A minibinder against a bacterial pyridoxamine 5'-phosphate oxidase domain

The binder covers a patch of strands, loops and short helical stretches on a bacterial pyridoxamine 5'-phosphate oxidase N-terminal domain-containing protein. This surface mixes hydrophobic side chains with polar and charged ones, including several arginines.

Target sequence: MGLDDPRIQGFLATKDVAVLATVQADGAPLAMPMWFLHAPASLTMISVADTQKVRNLRRDPRVSVVAEAVAGGGEVRGVTVQGRGEFLSDGPERRALIDRFHEKYRGLQRLWNGKAMPANRVMFRIVPSRVRSWGLG

Starting binder sequence: EEEEEEEELEAMAMRMMEAAEQMMESIEKKGKKRKKGKKGDEDEEDEAIELLYQAVDFFEYVIMILAQLLQEIEERRERRQ

The binder has 81 residues and meets the target mainly through its first and third helices. All structures here are predicted, and every binding outcome is computed from them rather than measured. Each mutant adds one mutation to the current lead, the best design so far, which is initially the starting binder.

Swapped into the current lead, Y53→N is predicted to impair binding severely. The tyrosine, on the third helix, lies against target D50, T51, Q52 and R55 and shares a backbone hydrogen bond with Q52. The mutant cannot be placed reliably on the target, suggesting that a small polar side chain is a poor substitute for the broad ring.

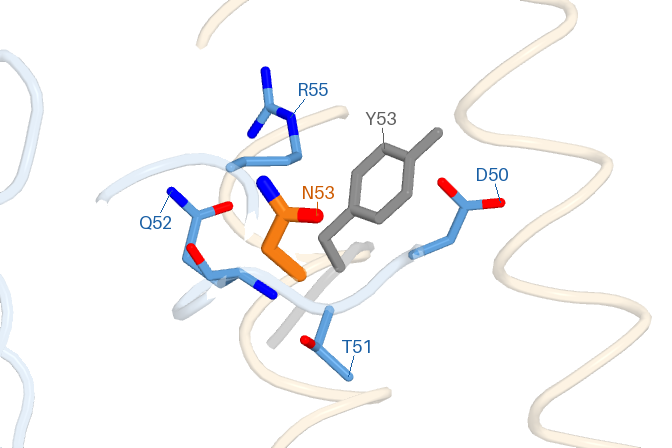
Y53→N is overlaid on the earlier design's pose beside target D50, T51, Q52 and R55, with the old side chain gray, the new one orange and target residues blue. Here and below, any dashes link polar atoms that lie close in one sampled model; the text counts only contacts that most of the models share.

The E74→I mutant's predicted affinity is about the same as the current lead's. Late in the third helix, the glutamate only grazes target R110, and isoleucine only grazes R106 and G107. Binder M14 gains contact with R110, to no evident benefit.

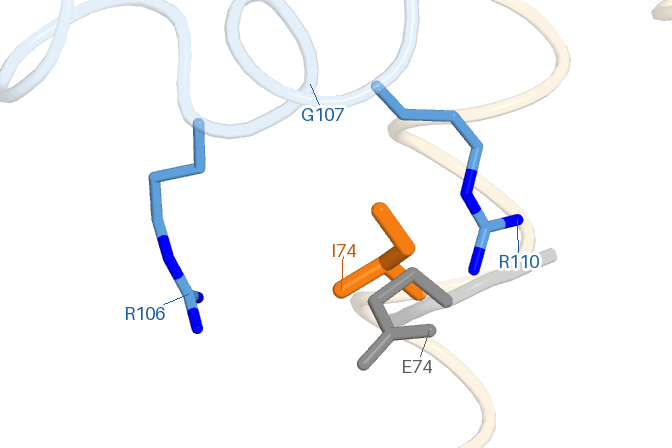
E74→I is shown with target R106, G107 and R110.

With E10→Q, modelled binding comes out about equal to the current lead's. Neutralizing this first-helix residue removes its salt bridge to target R110, and binder E78 loses its bridge to R106. New bridges from binder E45 to target R55 and R59 may compensate.

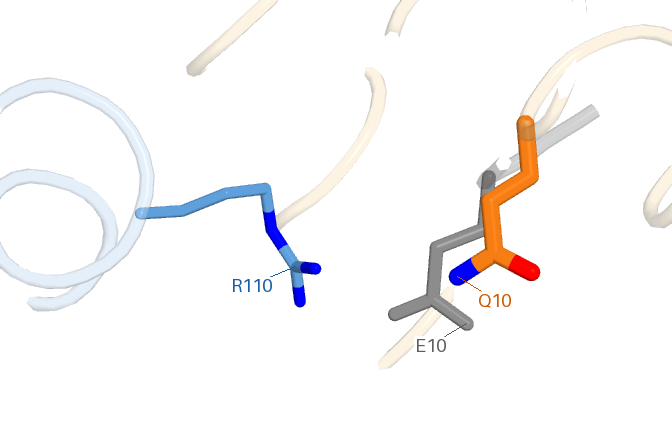
E10→Q is shown with target R110.

Introducing E50→D leaves predicted binding essentially unaltered. Both acids touch target Q52 from the third helix, and aspartate adds a salt bridge to R55. Exposed ion pairs often yield little, because both charges already interact well with water.

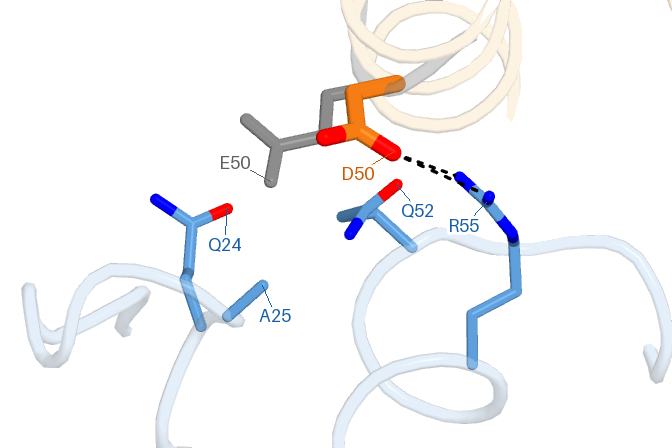
E50→D is shown with target Q24, A25, Q52 and R55.

For E21→Q, computed affinity seems no different from the current lead's. The first-helix glutamate pairs with target R121, whereas glutamine finds no lasting partner, so this salt bridge appears dispensable.

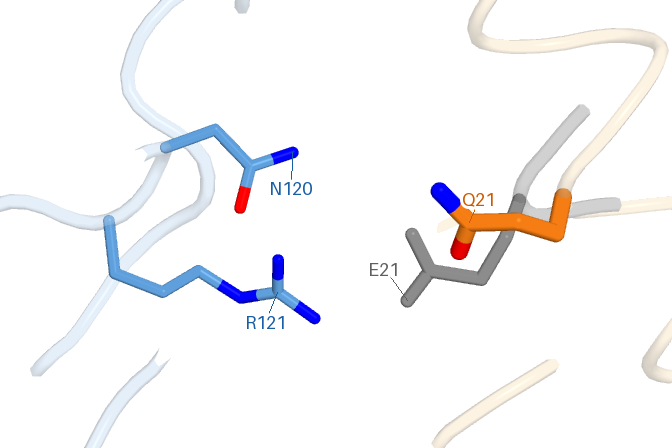
E21→Q is shown with target N120 and R121.

With Y61→A, predicted binding comes out stronger, and this mutant becomes the current lead. Alanine still rests against target P33 from the third helix, so the ring may be more bulk than this spot needs. Elsewhere, binder K32 loses its salt bridge to target D50, while binder K35 moves away from the similarly charged target R55. The contacts alone do not settle the cause of the gain.

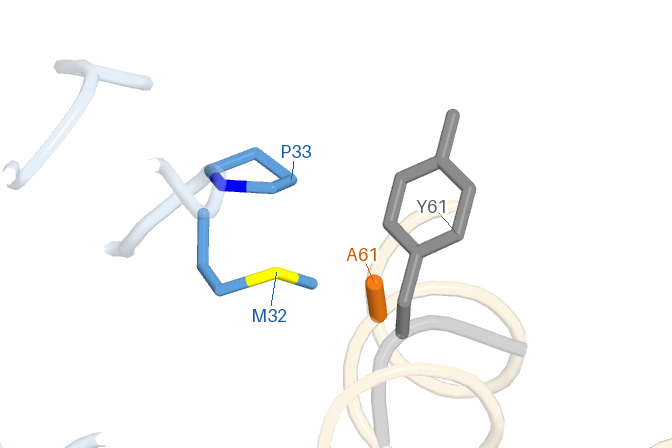
Y61→A is shown with target M32 and P33.

Added to the current lead, E21→K boosts predicted binding and is carried forward. The glutamate by now only brushes target R121, while lysine hydrogen-bonds to the backbone of target L111. Since glutamine made no difference earlier, lysine's reach and positive charge probably matter more than removal of the acid. Other contacts shift too: binder E28 gains a hydrogen bond to target N120, binder K32 regains D50, and binder E10 loses its bridge to R110.

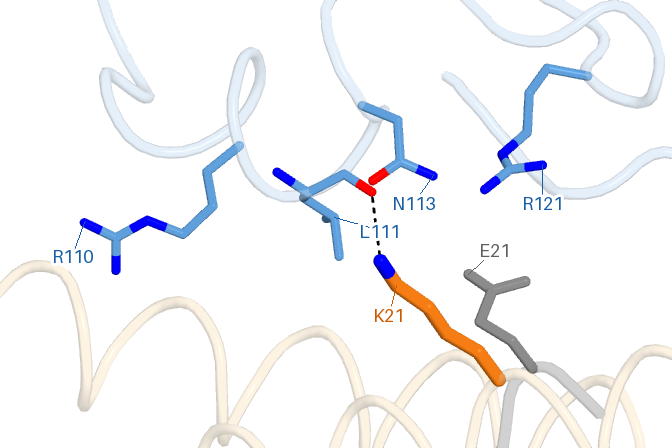
E21→K is shown with target R110, L111, N113 and R121.

The E78→Q mutant roughly matches the current lead in predicted affinity. It gives up a salt bridge to target R106 at the end of the third helix, and binder E74 loses one to R110. These peripheral pairs seem to contribute little.

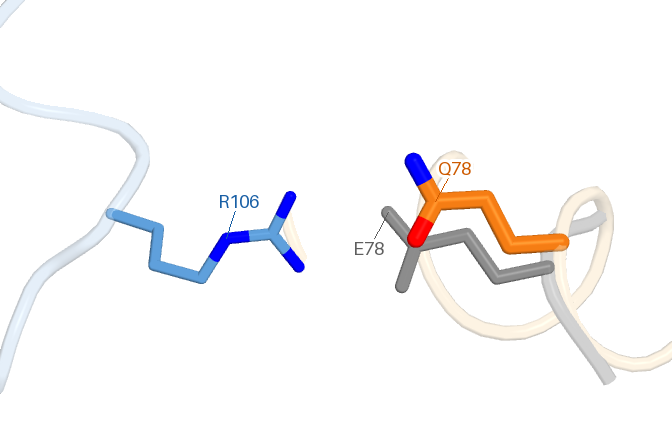
E78→Q is shown with target R106.

With E44→A, computed binding comes out about level with the current lead's. Either side chain at this second-helix position only skims target A25, R55 and R59, so there is little to lose.

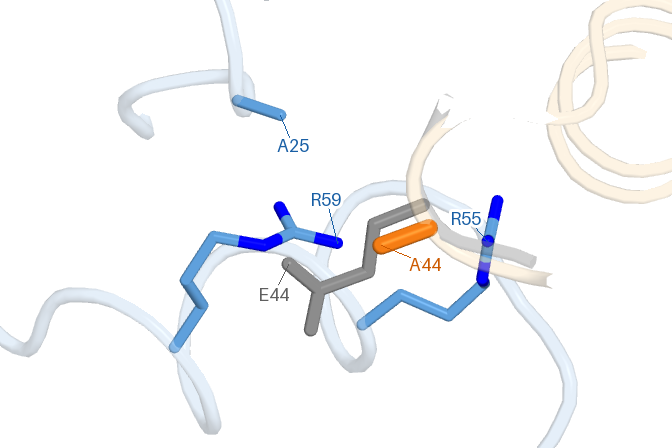
E44→A is shown with target A25, R55 and R59.

Swapping in E50→R has no clear effect on predicted binding. A hydrogen bond to target Q24 gives way to contact with Q52, and binder E74 loses its bridge to R110. Position 50 evidently tolerates either charge.

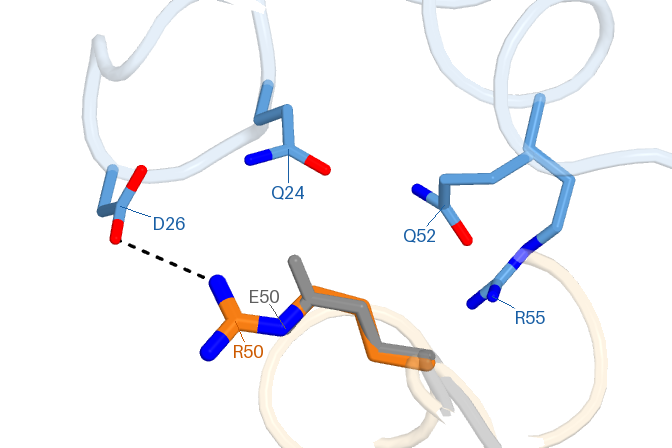
E50→R is shown with target Q24, D26, Q52 and R55.

For Y53→I, predicted affinity is far lower than the current lead's. Isoleucine still touches target T51, Q52 and R55, but loses D50 and the backbone hydrogen bond to Q52. Binder K32 also parts from target D50, and binder D43 loses a backbone hydrogen bond with R55. Hydrophobicity alone is apparently insufficient here.

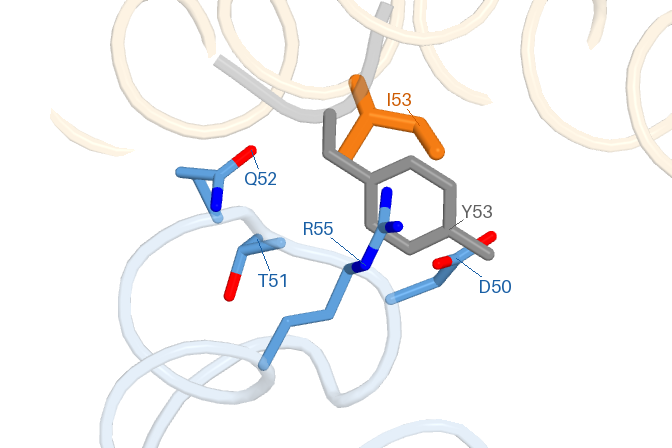
Y53→I is shown with target D50, T51, Q52 and R55.

With Y53→L, modelled binding comes out weaker, though the drop is smaller than with isoleucine. Leucine reaches target D50, T51, Q52 and R55, yet the backbone hydrogen bond to Q52 is again missing, as are several hydrogen bonds elsewhere. Taken together, the substitutions suggest that tyrosine's large, flat ring seats the two backbones against each other.

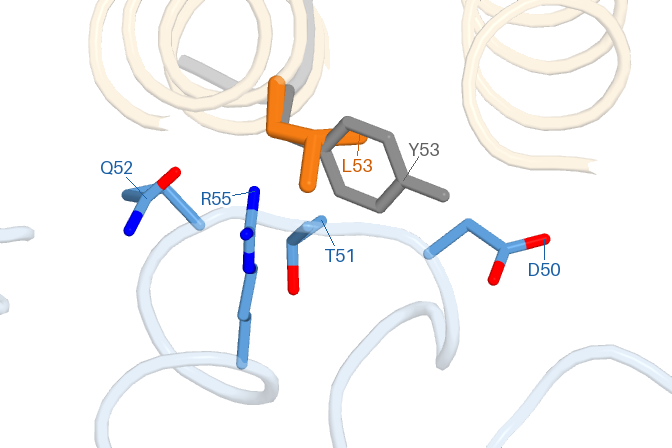
Y53→L is shown with target D50, T51, Q52 and R55.

Placed in the current lead, I49→W impairs predicted binding. The third-helix isoleucine just reaches target R55, while tryptophan makes no consistent contact. Binder E28 loses its hydrogen bond to target N120 and binder K32 loses D50, although binder E10 regains its bridge to R110. The bulky ring may disturb the binder's own packing, but the contacts do not establish that.

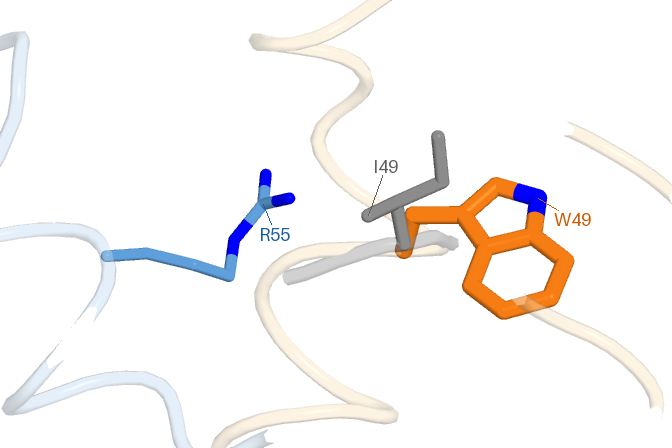
I49→W is shown with target R55.

The M17→L mutant's predicted affinity is higher, making it the current lead. Both side chains sit against target L111 from the first helix, and binder D43 gains a salt bridge to target R55. Leucine is less flexible than methionine and may fit this hydrophobic spot better, though its own contact partner is unchanged.

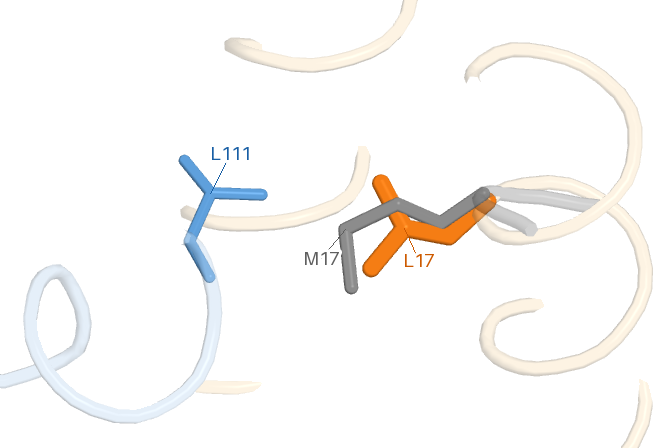
M17→L is shown with target L111.

With K35→R, computed binding comes out about equal to the current lead's. Both first-helix side chains put a positive charge near target R55, so any repulsion presumably remains.

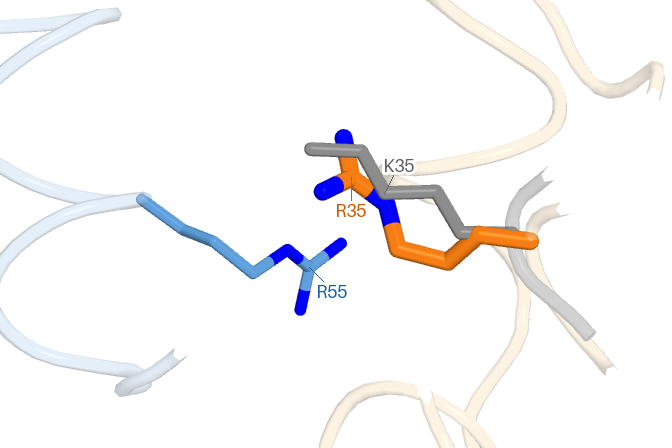
K35→R is shown with target R55.

Introducing Q68→Y weakens predicted binding. The third-helix glutamine both rests against target W35 and hydrogen-bonds to it. Tyrosine gives up these interactions and touches D16 instead, while binder D43 loses its bridge to target R55. The slimmer amide seems better placed to engage the tryptophan.

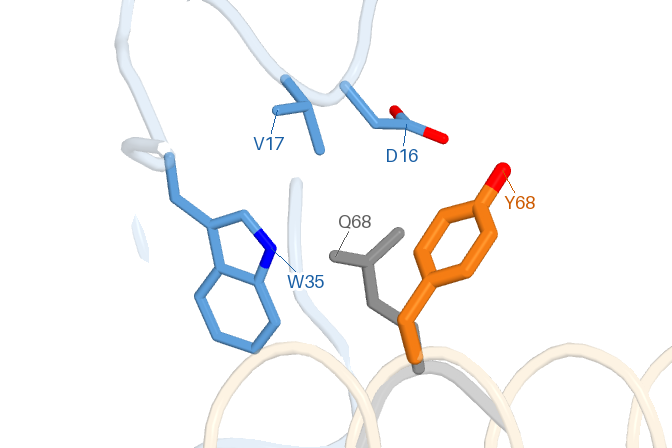
Q68→Y is shown with target D16, V17 and W35.

For I65→Y, predicted affinity is about the same as the current lead's. Tyrosine reaches target P33 from a third-helix position where isoleucine has no regular partner, but the added contact brings no clear benefit.

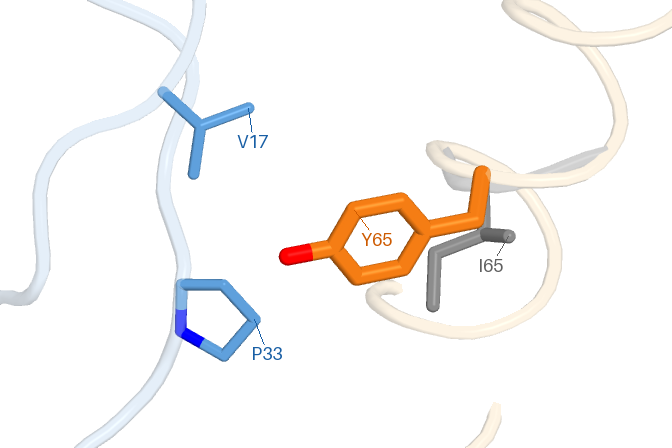
I65→Y is shown with target V17 and P33.

The best design carries Y61→A, E21→K and M17→L. It is predicted to bind far better than the starting binder, and its interface is modelled with confidence.

Final binder sequence: EEEEEEEELEAMAMRMLEAAKQMMESIEKKGKKRKKGKKGDEDEEDEAIELLYQAVDFFEAVIMILAQLLQEIEERRERRQ

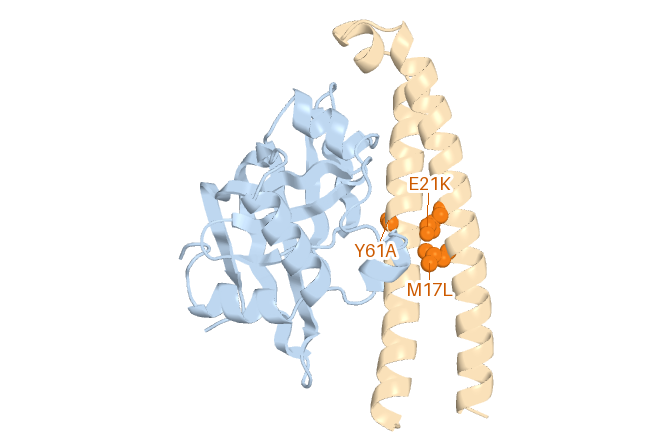
The whole final complex shows the target in pale blue and the binder in pale orange, with side chains that differ from the start as orange spheres.

Against this target, the predictions favor a third helix with tyrosine at 53, covering target D50, T51, Q52 and R55. They also favor a small alanine at 61 beside target P33, and glutamine at 68 against target W35. From the first helix, target L111 is best served by leucine at 17 against it and lysine at 21 bonding to its backbone.

The modelled interface also includes binder D57 and E60, both paired with target K53, and the hydrophobic binder residues M24 on target V48, I63 on L111, and M64 across V17, P33, M34 and W35. These positions are never mutated, so their importance is inferred from structure alone.

The predictions argue against asparagine, isoleucine or leucine at binder position 53, and against tryptophan at 49 or tyrosine at 68. The mutations tried at 10, 35, 44, 50, 65, 74 and 78 make little difference, so the computed outcomes favor a close fit at the main contacts over extra salt bridges around the edge.